Substitutions in a nanobody modeled against an I42 family protease inhibitor

The target is a Chitinophaga protein of protease inhibitor family I42, and the sequence used may represent a single domain.

Target sequence: MDTIVKTIKTGSSVPVILPGMGTAGFQWFHSTENGHCIEIKPYDYTQDSIVRDAGTSNDEVFMITGVLPGHARVTFEQRRVWEKDGQIINTQTFDITVTQ

The binder is a 125-residue nanobody (VHH), numbered sequentially rather than by an antibody scheme.

Starting nanobody sequence: QVQLVETGGGLVQTGGSLRLSCKASGRTFSPIIMGWFRQAPGKERDFVAKINFILDYPTYADSVKGRFTISRDNASNMVYLLMNNLKPEDTAVYYCAALVLPKDPGRPTKLKQYWGQGTQVTVSS

This is the structural model for those sequences.
Amino acid sequence: MDTIVKTIKTGSSVPVILPGMGTAGFQWFHSTENGHCIEIKPYDYTQDSIVRDAGTSNDEVFMITGVLPGHARVTFEQRRVWEKDGQIINTQTFDITVTQ
Amino acid sequence: QVQLVETGGGLVQTGGSLRLSCKASGRTFSPIIMGWFRQAPGKERDFVAKINFILDYPTYADSVKGRFTISRDNASNMVYLLMNNLKPEDTAVYYCAALVLPKDPGRPTKLKQYWGQGTQVTVSS
Repeated sequence: MDTIVKTIKTGSSVPVILPGMGTAGFQWFHSTENGHCIEIKPYDYTQDSIVRDAGTSNDEVFMITGVLPGHARVTFEQRRVWEKDGQIINTQTFDITVTQ
Repeated sequence: QVQLVETGGGLVQTGGSLRLSCKASGRTFSPIIMGWFRQAPGKERDFVAKINFILDYPTYADSVKGRFTISRDNASNMVYLLMNNLKPEDTAVYYCAALVLPKDPGRPTKLKQYWGQGTQVTVSS
């Protein structure tokens, strides 16, 4: 999959909406290189029908917020929750540049 | 504020085609998902199709897969729903919807949902 490149200012956010397969036991996990410049949090969308009602599994939403100027790489990997060495079935990478 | 305006509804015979359009307008916004829902008389509003603007990835309800196609035009802030092989059960008011992150630096990161007023699609036997 192609790496998505985003530039954001400190204090600004970019939403990441990833296709869900939670009914099949899959979840998106993330890891970050140089994570000091960003913050990543799950987004609570229980009242947003566009996100909630799509398909047979709810999409997973994360909010990436710029904290300090810098560059970070975030990798999201979709795998089964109960398998510590489970097969990764999807990967999405973001290159985030945070500016002042 | 974002405004969504649907066009392209109308009356069509079974087996026919229609293309719905949704124009999103407003001061400084970036949609992250846009999509279509429909509501038939006496029924709840049902999901039809959506497109993820970040991943460029469409999702469809099972009842319309293979018949409907959602697409977008970033230059004009337009989203389209091409409806082929229409059936009487597709009769409904079709609503465009958008999920948007408002441009408000340093403020809460709450996504906002906007809806159009709807356009009627009627499929006759």

The site on the target combines a strand surface, including P15, I17, M63 and F94, with a short helix around I50 and neighboring loops. All structures here are models, so every effect on binding is a prediction and not a measurement. Each design is built from and compared with the template, the best sequence up to that point, which changes only where stated. All substitutions are in the nanobody.

1. K50E, in CDR2, is predicted to destabilize the complex strongly. In the template, K50 forms a salt bridge with target D59, whereas the variant has no reliable binding pose. Glutamate would place a negative charge beside that aspartate, plausibly turning attraction into repulsion.

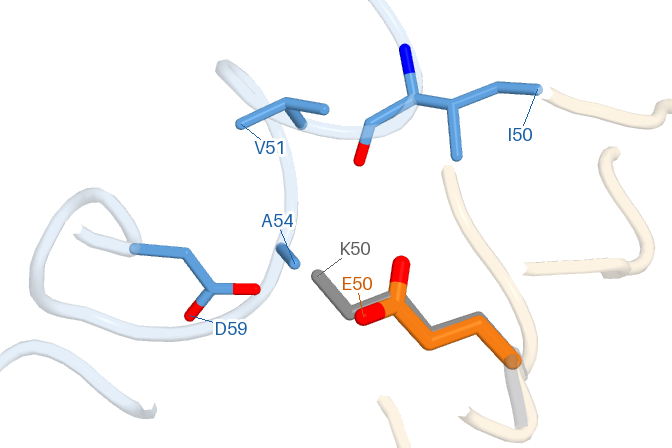
K50E overlaid on the template's pose, with the old side chain in gray, the new one in orange and target I50, V51, A54 and D59 in blue. Only one of the repeated predictions is pictured each time, with dashes for its possible hydrogen bonds; a bond that most other predictions lack is treated as absent in the text.

2. K50A, at the same CDR2 position, is also predicted to be highly destabilizing, and no pose can be assigned with confidence. Alanine removes the bridge to target D59 without adding a negative charge. Repulsion alone therefore cannot account for both results, and the long, positively charged lysine itself appears to matter.

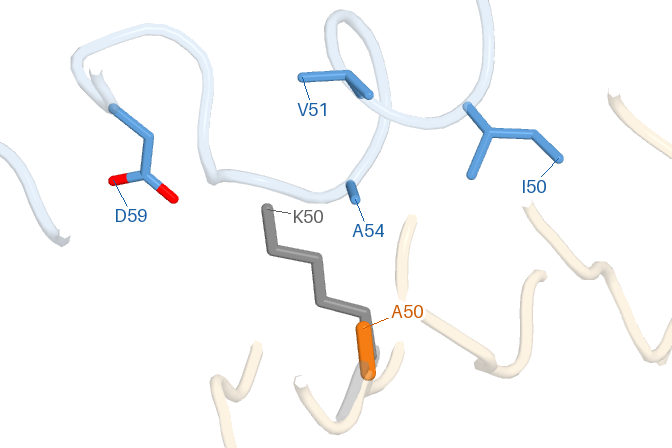
K50A, with target I50, V51, A54 and D59.

3. I33T/G106Q/K110H is predicted to destabilize the complex, and its pose is uncertain. I33 of CDR1 packs against target I17 and I50, while G106 and K110 of CDR3 only graze target G11 and Y43, respectively. A smaller, more polar threonine between isoleucines is a plausible cause, but the substitutions are not tested separately.

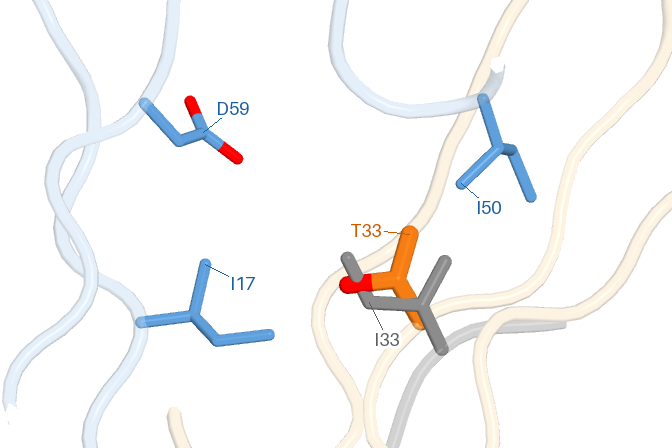
I33T, with target I17, I50 and D59.

4. Y57L, in CDR2, is predicted to stabilize the complex. Leucine rests against target P19 as tyrosine did, while nearby nanobody L55 loses contact with target L18. A compact aliphatic side chain may fit the proline better, although the contacts offer no clear reason for the gain. This design becomes the template.

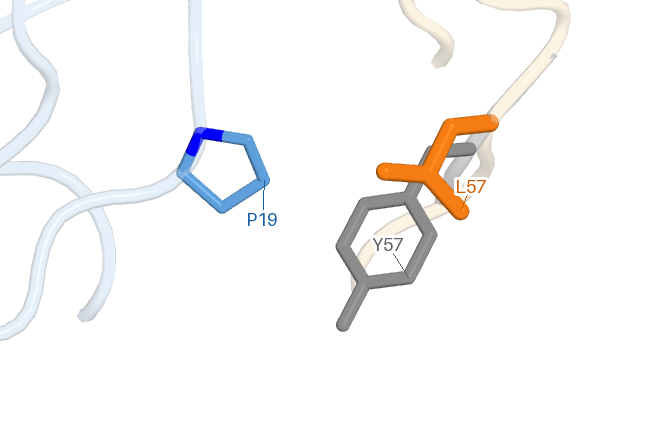
Y57L, with target P19.

5. I54E, in CDR2, leaves predicted stability essentially unchanged. Isoleucine packs against target F94, and glutamate keeps this contact, reaches target I4 and forms a salt bridge with target K6. Framework F37, meanwhile, loses contact with target D53. The position accommodates an acid, but the cost of moving a charge out of water may offset the new bridge. I54 is retained.

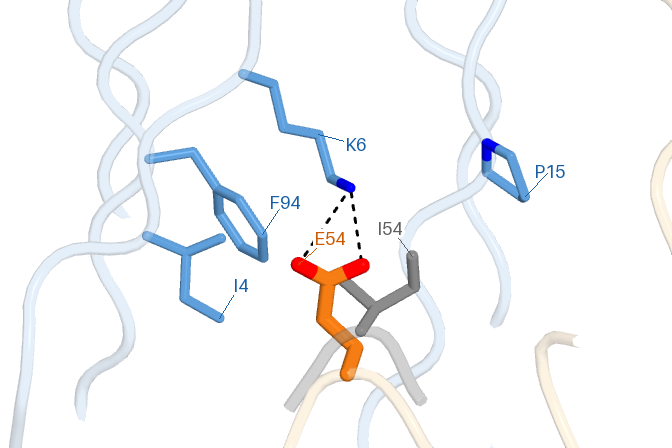
I54E, with target I4, K6, P15 and F94.

6. For L99G, in CDR3, the prediction is a large destabilization. L99 lies against target D48 and I50, and the glycine variant gives no dependable pose. Removing the side chain probably leaves a gap beside the target's helix and may also make CDR3 more flexible.

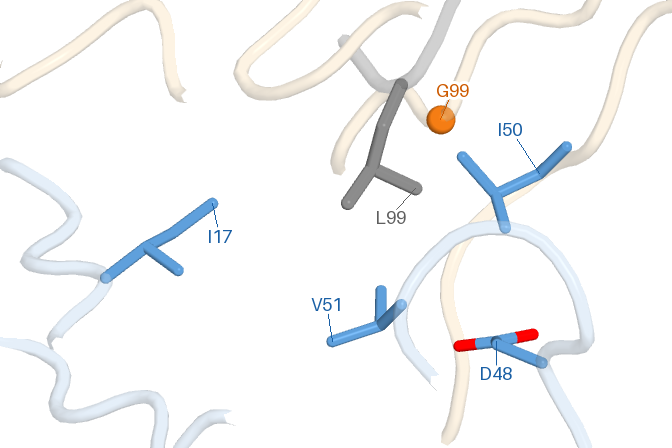
L99G, with target I17, D48, I50 and V51.

7. I54L/L99S/L111V is predicted to destabilize the complex severely, leaving its pose unresolved. In the template, I54 of CDR2 contacts target F94. In CDR3, L99 contacts target D48 and I50, and L111 packs against target P15 and Y43, with a backbone hydrogen bond to the latter. Serine at 99 gives up much of the nonpolar bulk that glycine removed in design 6, but this design cannot apportion the loss.

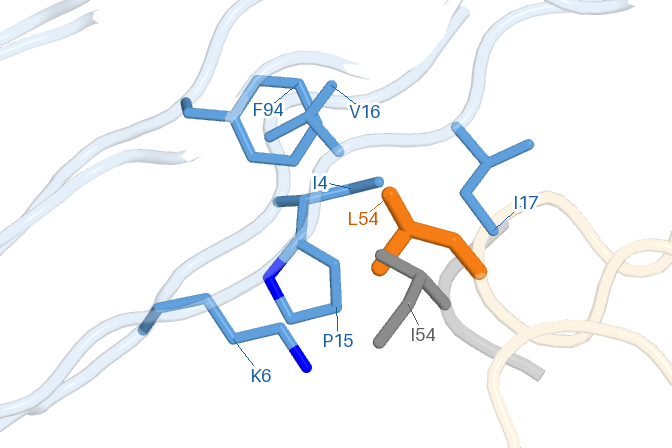
I54L, with target I4, K6, P15, V16, I17 and F94.

8. L111V alone, in CDR3, is predicted to be strongly destabilizing, again without a credible pose. Valine remains hydrophobic but is shorter and branches closer to the backbone, so it may be unable to span target P15 and Y43 as leucine does. This substitution could by itself explain the outcome of design 7.

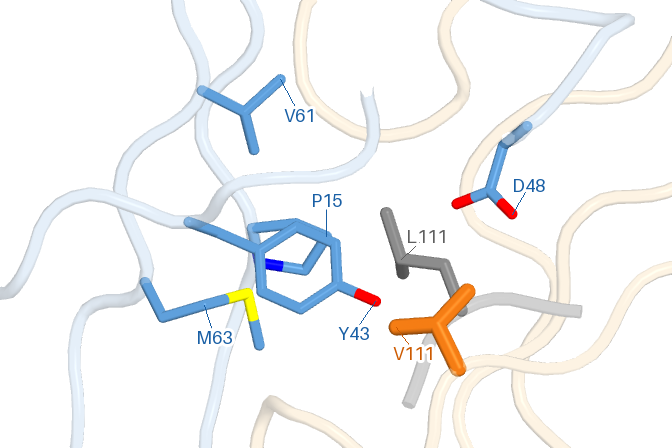
L111V, with target P15, Y43, D48, V61 and M63.

9. G106P/R107Y, in CDR3, has no appreciable predicted effect on stability. Both original residues merely brush target G11. Proline makes no persistent contact, while tyrosine lies against target G11 and S12. Nanobody L55 and L101 also pick up target L18 and S13, respectively. Added contact at this margin of the site seems to bring little, and neither substitution is kept.

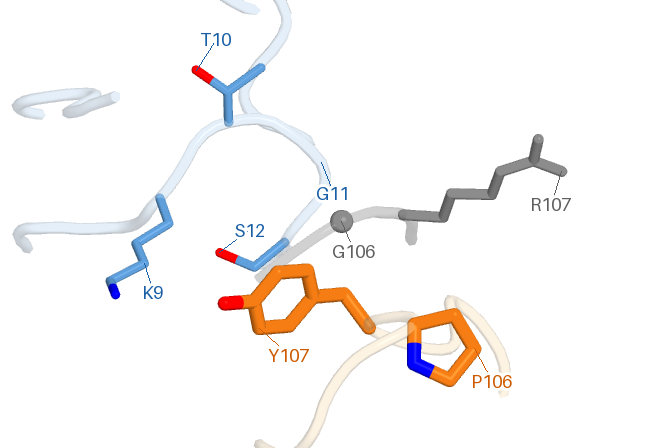
R107Y and G106P, with the template overlaid on the variant's pose and target K9, T10, G11 and S12 drawn.

10. L55N, in CDR2, is expected to destabilize the complex greatly. L55 packs against target Q92, whereas the asparagine variant cannot be placed reliably. The two side chains are similar in size, which suggests that leucine's nonpolar surface is needed even beside a polar target residue.

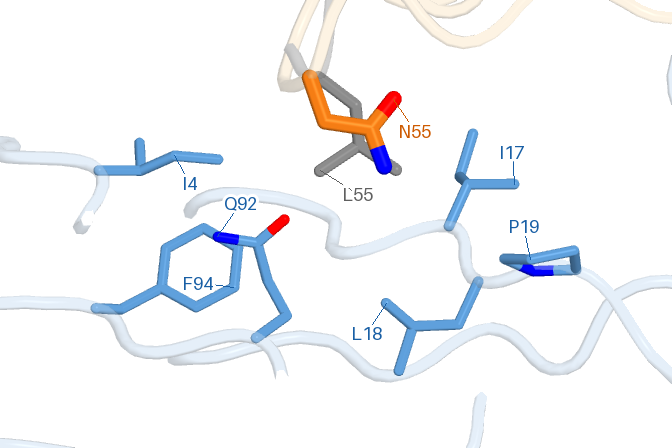
L55N, with target I4, I17, L18, P19, Q92 and F94.

11. Q113D, in CDR3, is predicted to stabilize the complex. Glutamine hydrogen-bonds to target S49 and to the backbone of S49 and I50. Aspartate keeps the bonds to S49 and the packing against I50, but approaches the like charge of target D48. Nanobody I33 gains contact with target I50, while F37 loses target D53. A short carboxylate may suit the start of a helix, where backbone NH groups are exposed, well enough to outweigh the repulsion. Q113D enters the template.

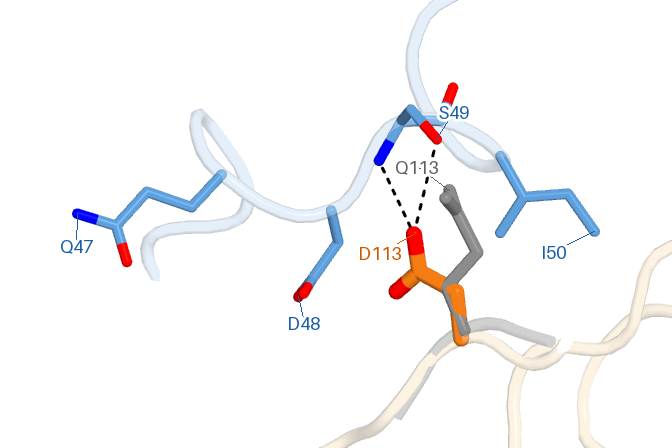
Q113D, with target Q47, D48, S49 and I50.

12. With L55Y, in CDR2, the complex is predicted to be destabilized. Tyrosine packs against target L18 and P19 instead of Q92, and the nanobody shifts. Its I33 and A97 leave target I50, with I33 moving to V51, and K50 exchanges its bridge to target D59 for hydrogen bonds to the backbone of V51 and R52. The ring may be too bulky for the space that leucine fills.

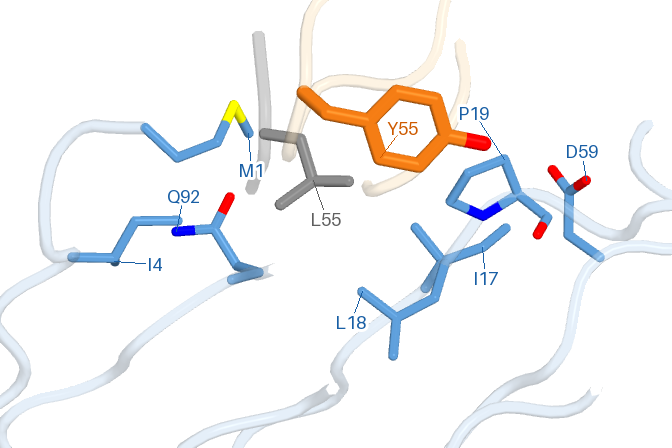
L55Y, with target M1, I4, I17, L18, P19, D59 and Q92.

13. Stabilization is predicted for I54D/L101F. In CDR2, D54 trades packing against target F94 for a salt bridge with K6. In CDR3, phenylalanine covers target S13, P15 and M63, where the template's leucine contacts only P15. Nanobody L55 gains target P19, while A97 loses I50, L111 loses M63 and D113 loses its bond to the S49 backbone. Charge pairing and broader packing may both contribute, but neither is isolated. Both substitutions are carried forward.

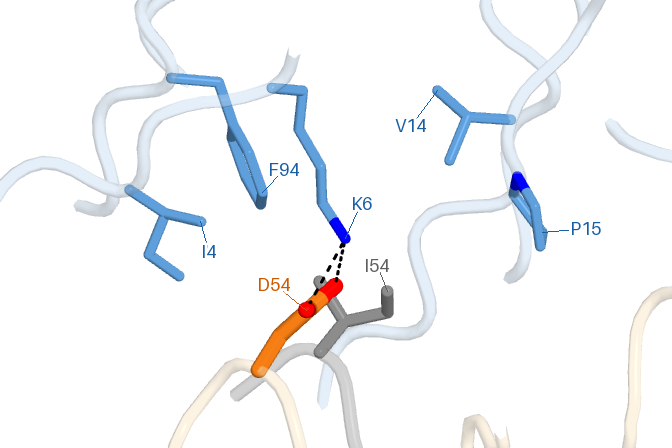
I54D, with target I4, K6, V14, P15 and F94.

14. D54E/D113S is predicted to destabilize the complex. E54 in CDR2 preserves the bridge to target K6 and adds packing against I4. In CDR3, D113 hydrogen-bonds to target S49 and the backbone of I50 and V51, whereas serine bonds to D48 and packs against I50. Losing the bonds to the helix backbone is the likelier cause, though the longer acid at 54 may also play a part.

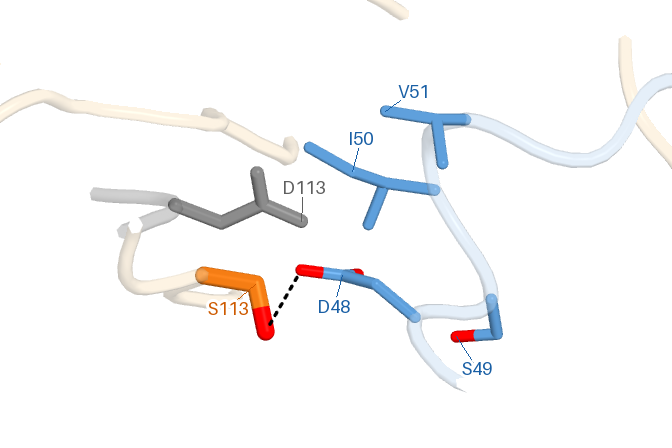
D113S, with target D48, S49, I50 and V51.

15. T28N/I32Q/K112E is predicted to stabilize the complex. Q32 in CDR1 lies against target P15 and I17, as isoleucine did. Position 28 in CDR1 and position 112 in CDR3 make no lasting target contact before or after. The contacts thus do not explain the gain, which cannot be assigned to any one substitution. All three join the template.

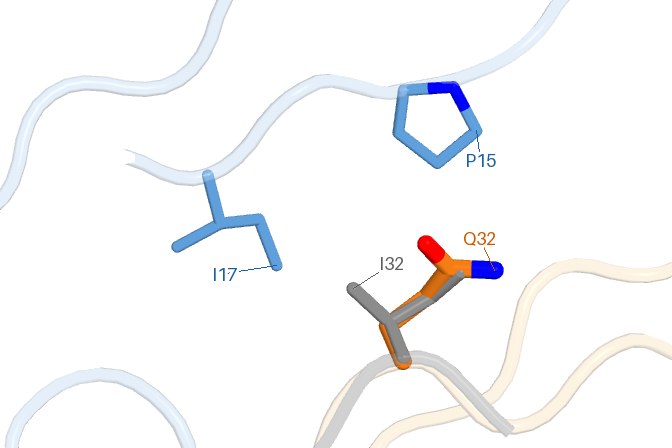
I32Q, with target P15 and I17.

16. L111V, in CDR3 of the current template, is predicted to be destabilizing, though less so than in design 8. Valine keeps the backbone hydrogen bond and packing with target Y43 and touches D48, but loses P15. Nanobody F101 leaves target S13 and gains I17, Y43 and V61. The ring may be moving into space vacated by leucine without fully compensating, which again points to a need for length at 111.

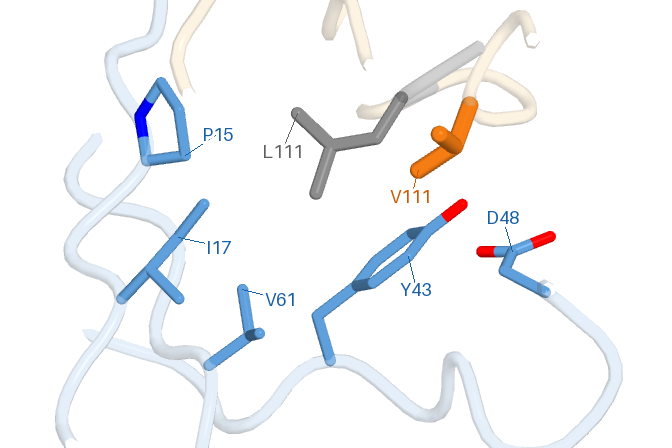
L111V, with target P15, I17, Y43, D48 and V61.

17. L55K, in CDR2, produces a large predicted destabilization. Leucine packs against target P19 and Q92, while lysine keeps Q92 and hydrogen-bonds to it but loses P19. Nanobody K50 gains contact with target A54. The new hydrogen bond appears to be a poor exchange for nonpolar packing. Together with the asparagine and tyrosine variants, this suggests a preference for a medium-sized aliphatic side chain.

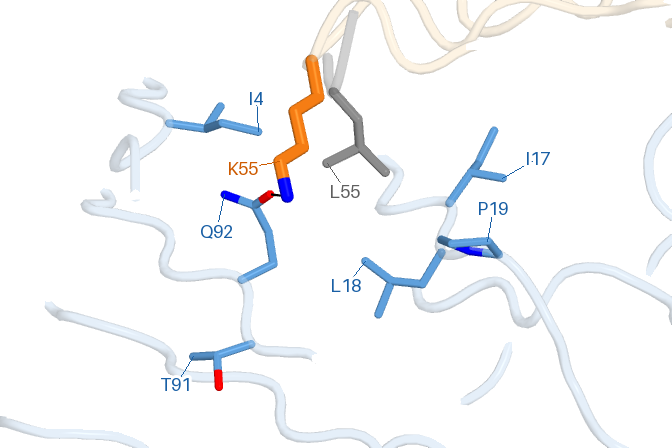
L55K, with target I4, I17, L18, P19, T91 and Q92.

18. D54S/L99Y is predicted to destabilize the complex sharply. S54 in CDR2 loses the bridge to target K6 and only skims I4. In CDR3, leucine's packing against target V51 and R52 gives way to a glancing contact between tyrosine and I50. The nanobody shifts: its F37 loses target I50, L111 loses P15, and F101 moves from S13 to Y43 and V61. Either the missing charge or a poorly fitting ring could be responsible.

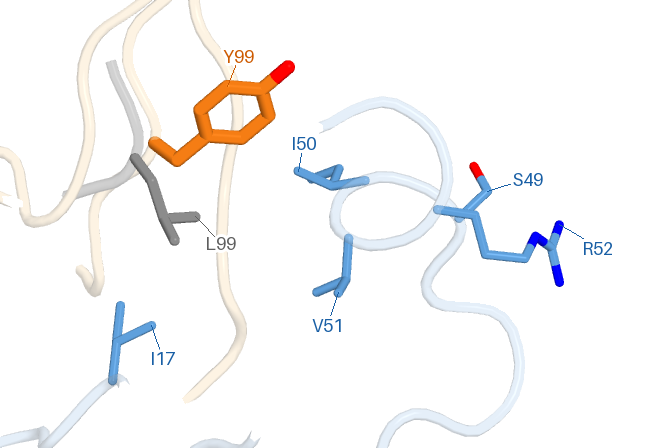
L99Y, with target I17, S49, I50, V51 and R52.

19. A98V/F101M, in CDR3, is predicted neither to stabilize nor to destabilize the complex appreciably. Position 98 goes from a marginal contact with target V51 to no persistent one. Methionine covers target S13, P15 and M63 just as phenylalanine does, suggesting that this patch accepts a large nonpolar side chain with or without a ring. The template is unchanged.

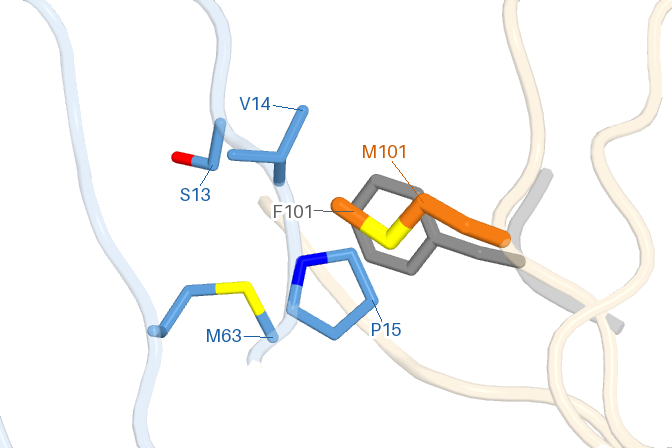
F101M, with target S13, V14, P15 and M63.

The best design overall is design 15, which carries T28N/I32Q/I54D/Y57L/L101F/K112E/Q113D. Its interface is modeled with confidence, and the complex is predicted to be much more stable than the starting one.

Final nanobody sequence: QVQLVETGGGLVQTGGSLRLSCKASGRNFSPQIMGWFRQAPGKERDFVAKINFDLDLPTYADSVKGRFTISRDNASNMVYLLMNNLKPEDTAVYYCAALVFPKDPGRPTKLEDYWGQGTQVTVSS

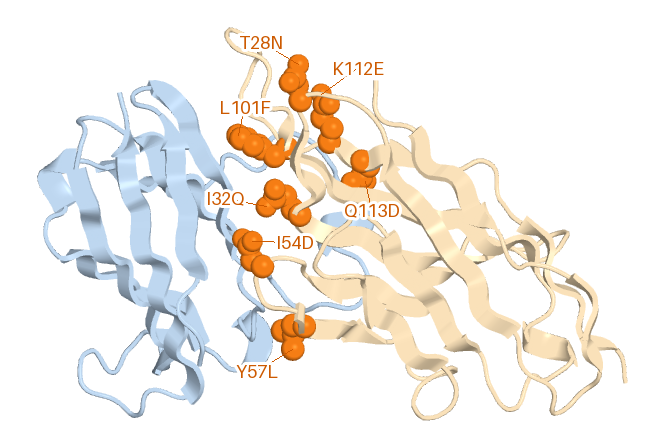
The final complex, with the target in pale blue, the nanobody in pale orange and side chains that differ from the start as orange spheres.

Against this target, the predictions favor well-fitted nonpolar side chains over the strand surface and helix. Leucine is preferred at nanobody position 55, against target P19 and Q92, at 99, against V51 and R52, and at 111, across P15 and Y43. Leucine at 57 is favored over tyrosine beside target P19, and phenylalanine or methionine at 101 covers target S13, P15 and M63. Nanobody Q32 and I33 lie over target I17, and framework F37, F47 and W115 pack against the helix and adjoining loop, although none of these is tested alone.

The favored polar residues have specific partners. Lysine is preferred at 50, where it bridges to target D59 at first and bonds to the backbone of V51, R52 and A54 in the final model. Aspartate at 113 meets target S49 and the helix backbone. Aspartate at 54 pairs with target K6, though its benefit is seen only together with L101F. Nanobody N52, never varied, bonds to the backbone of target I17.

The predictions argue against replacing K50 with alanine or glutamate, shortening L99 or L111, and placing a polar, charged or bulky aromatic side chain at 55. They show no benefit from extra packing near target G11 and S12.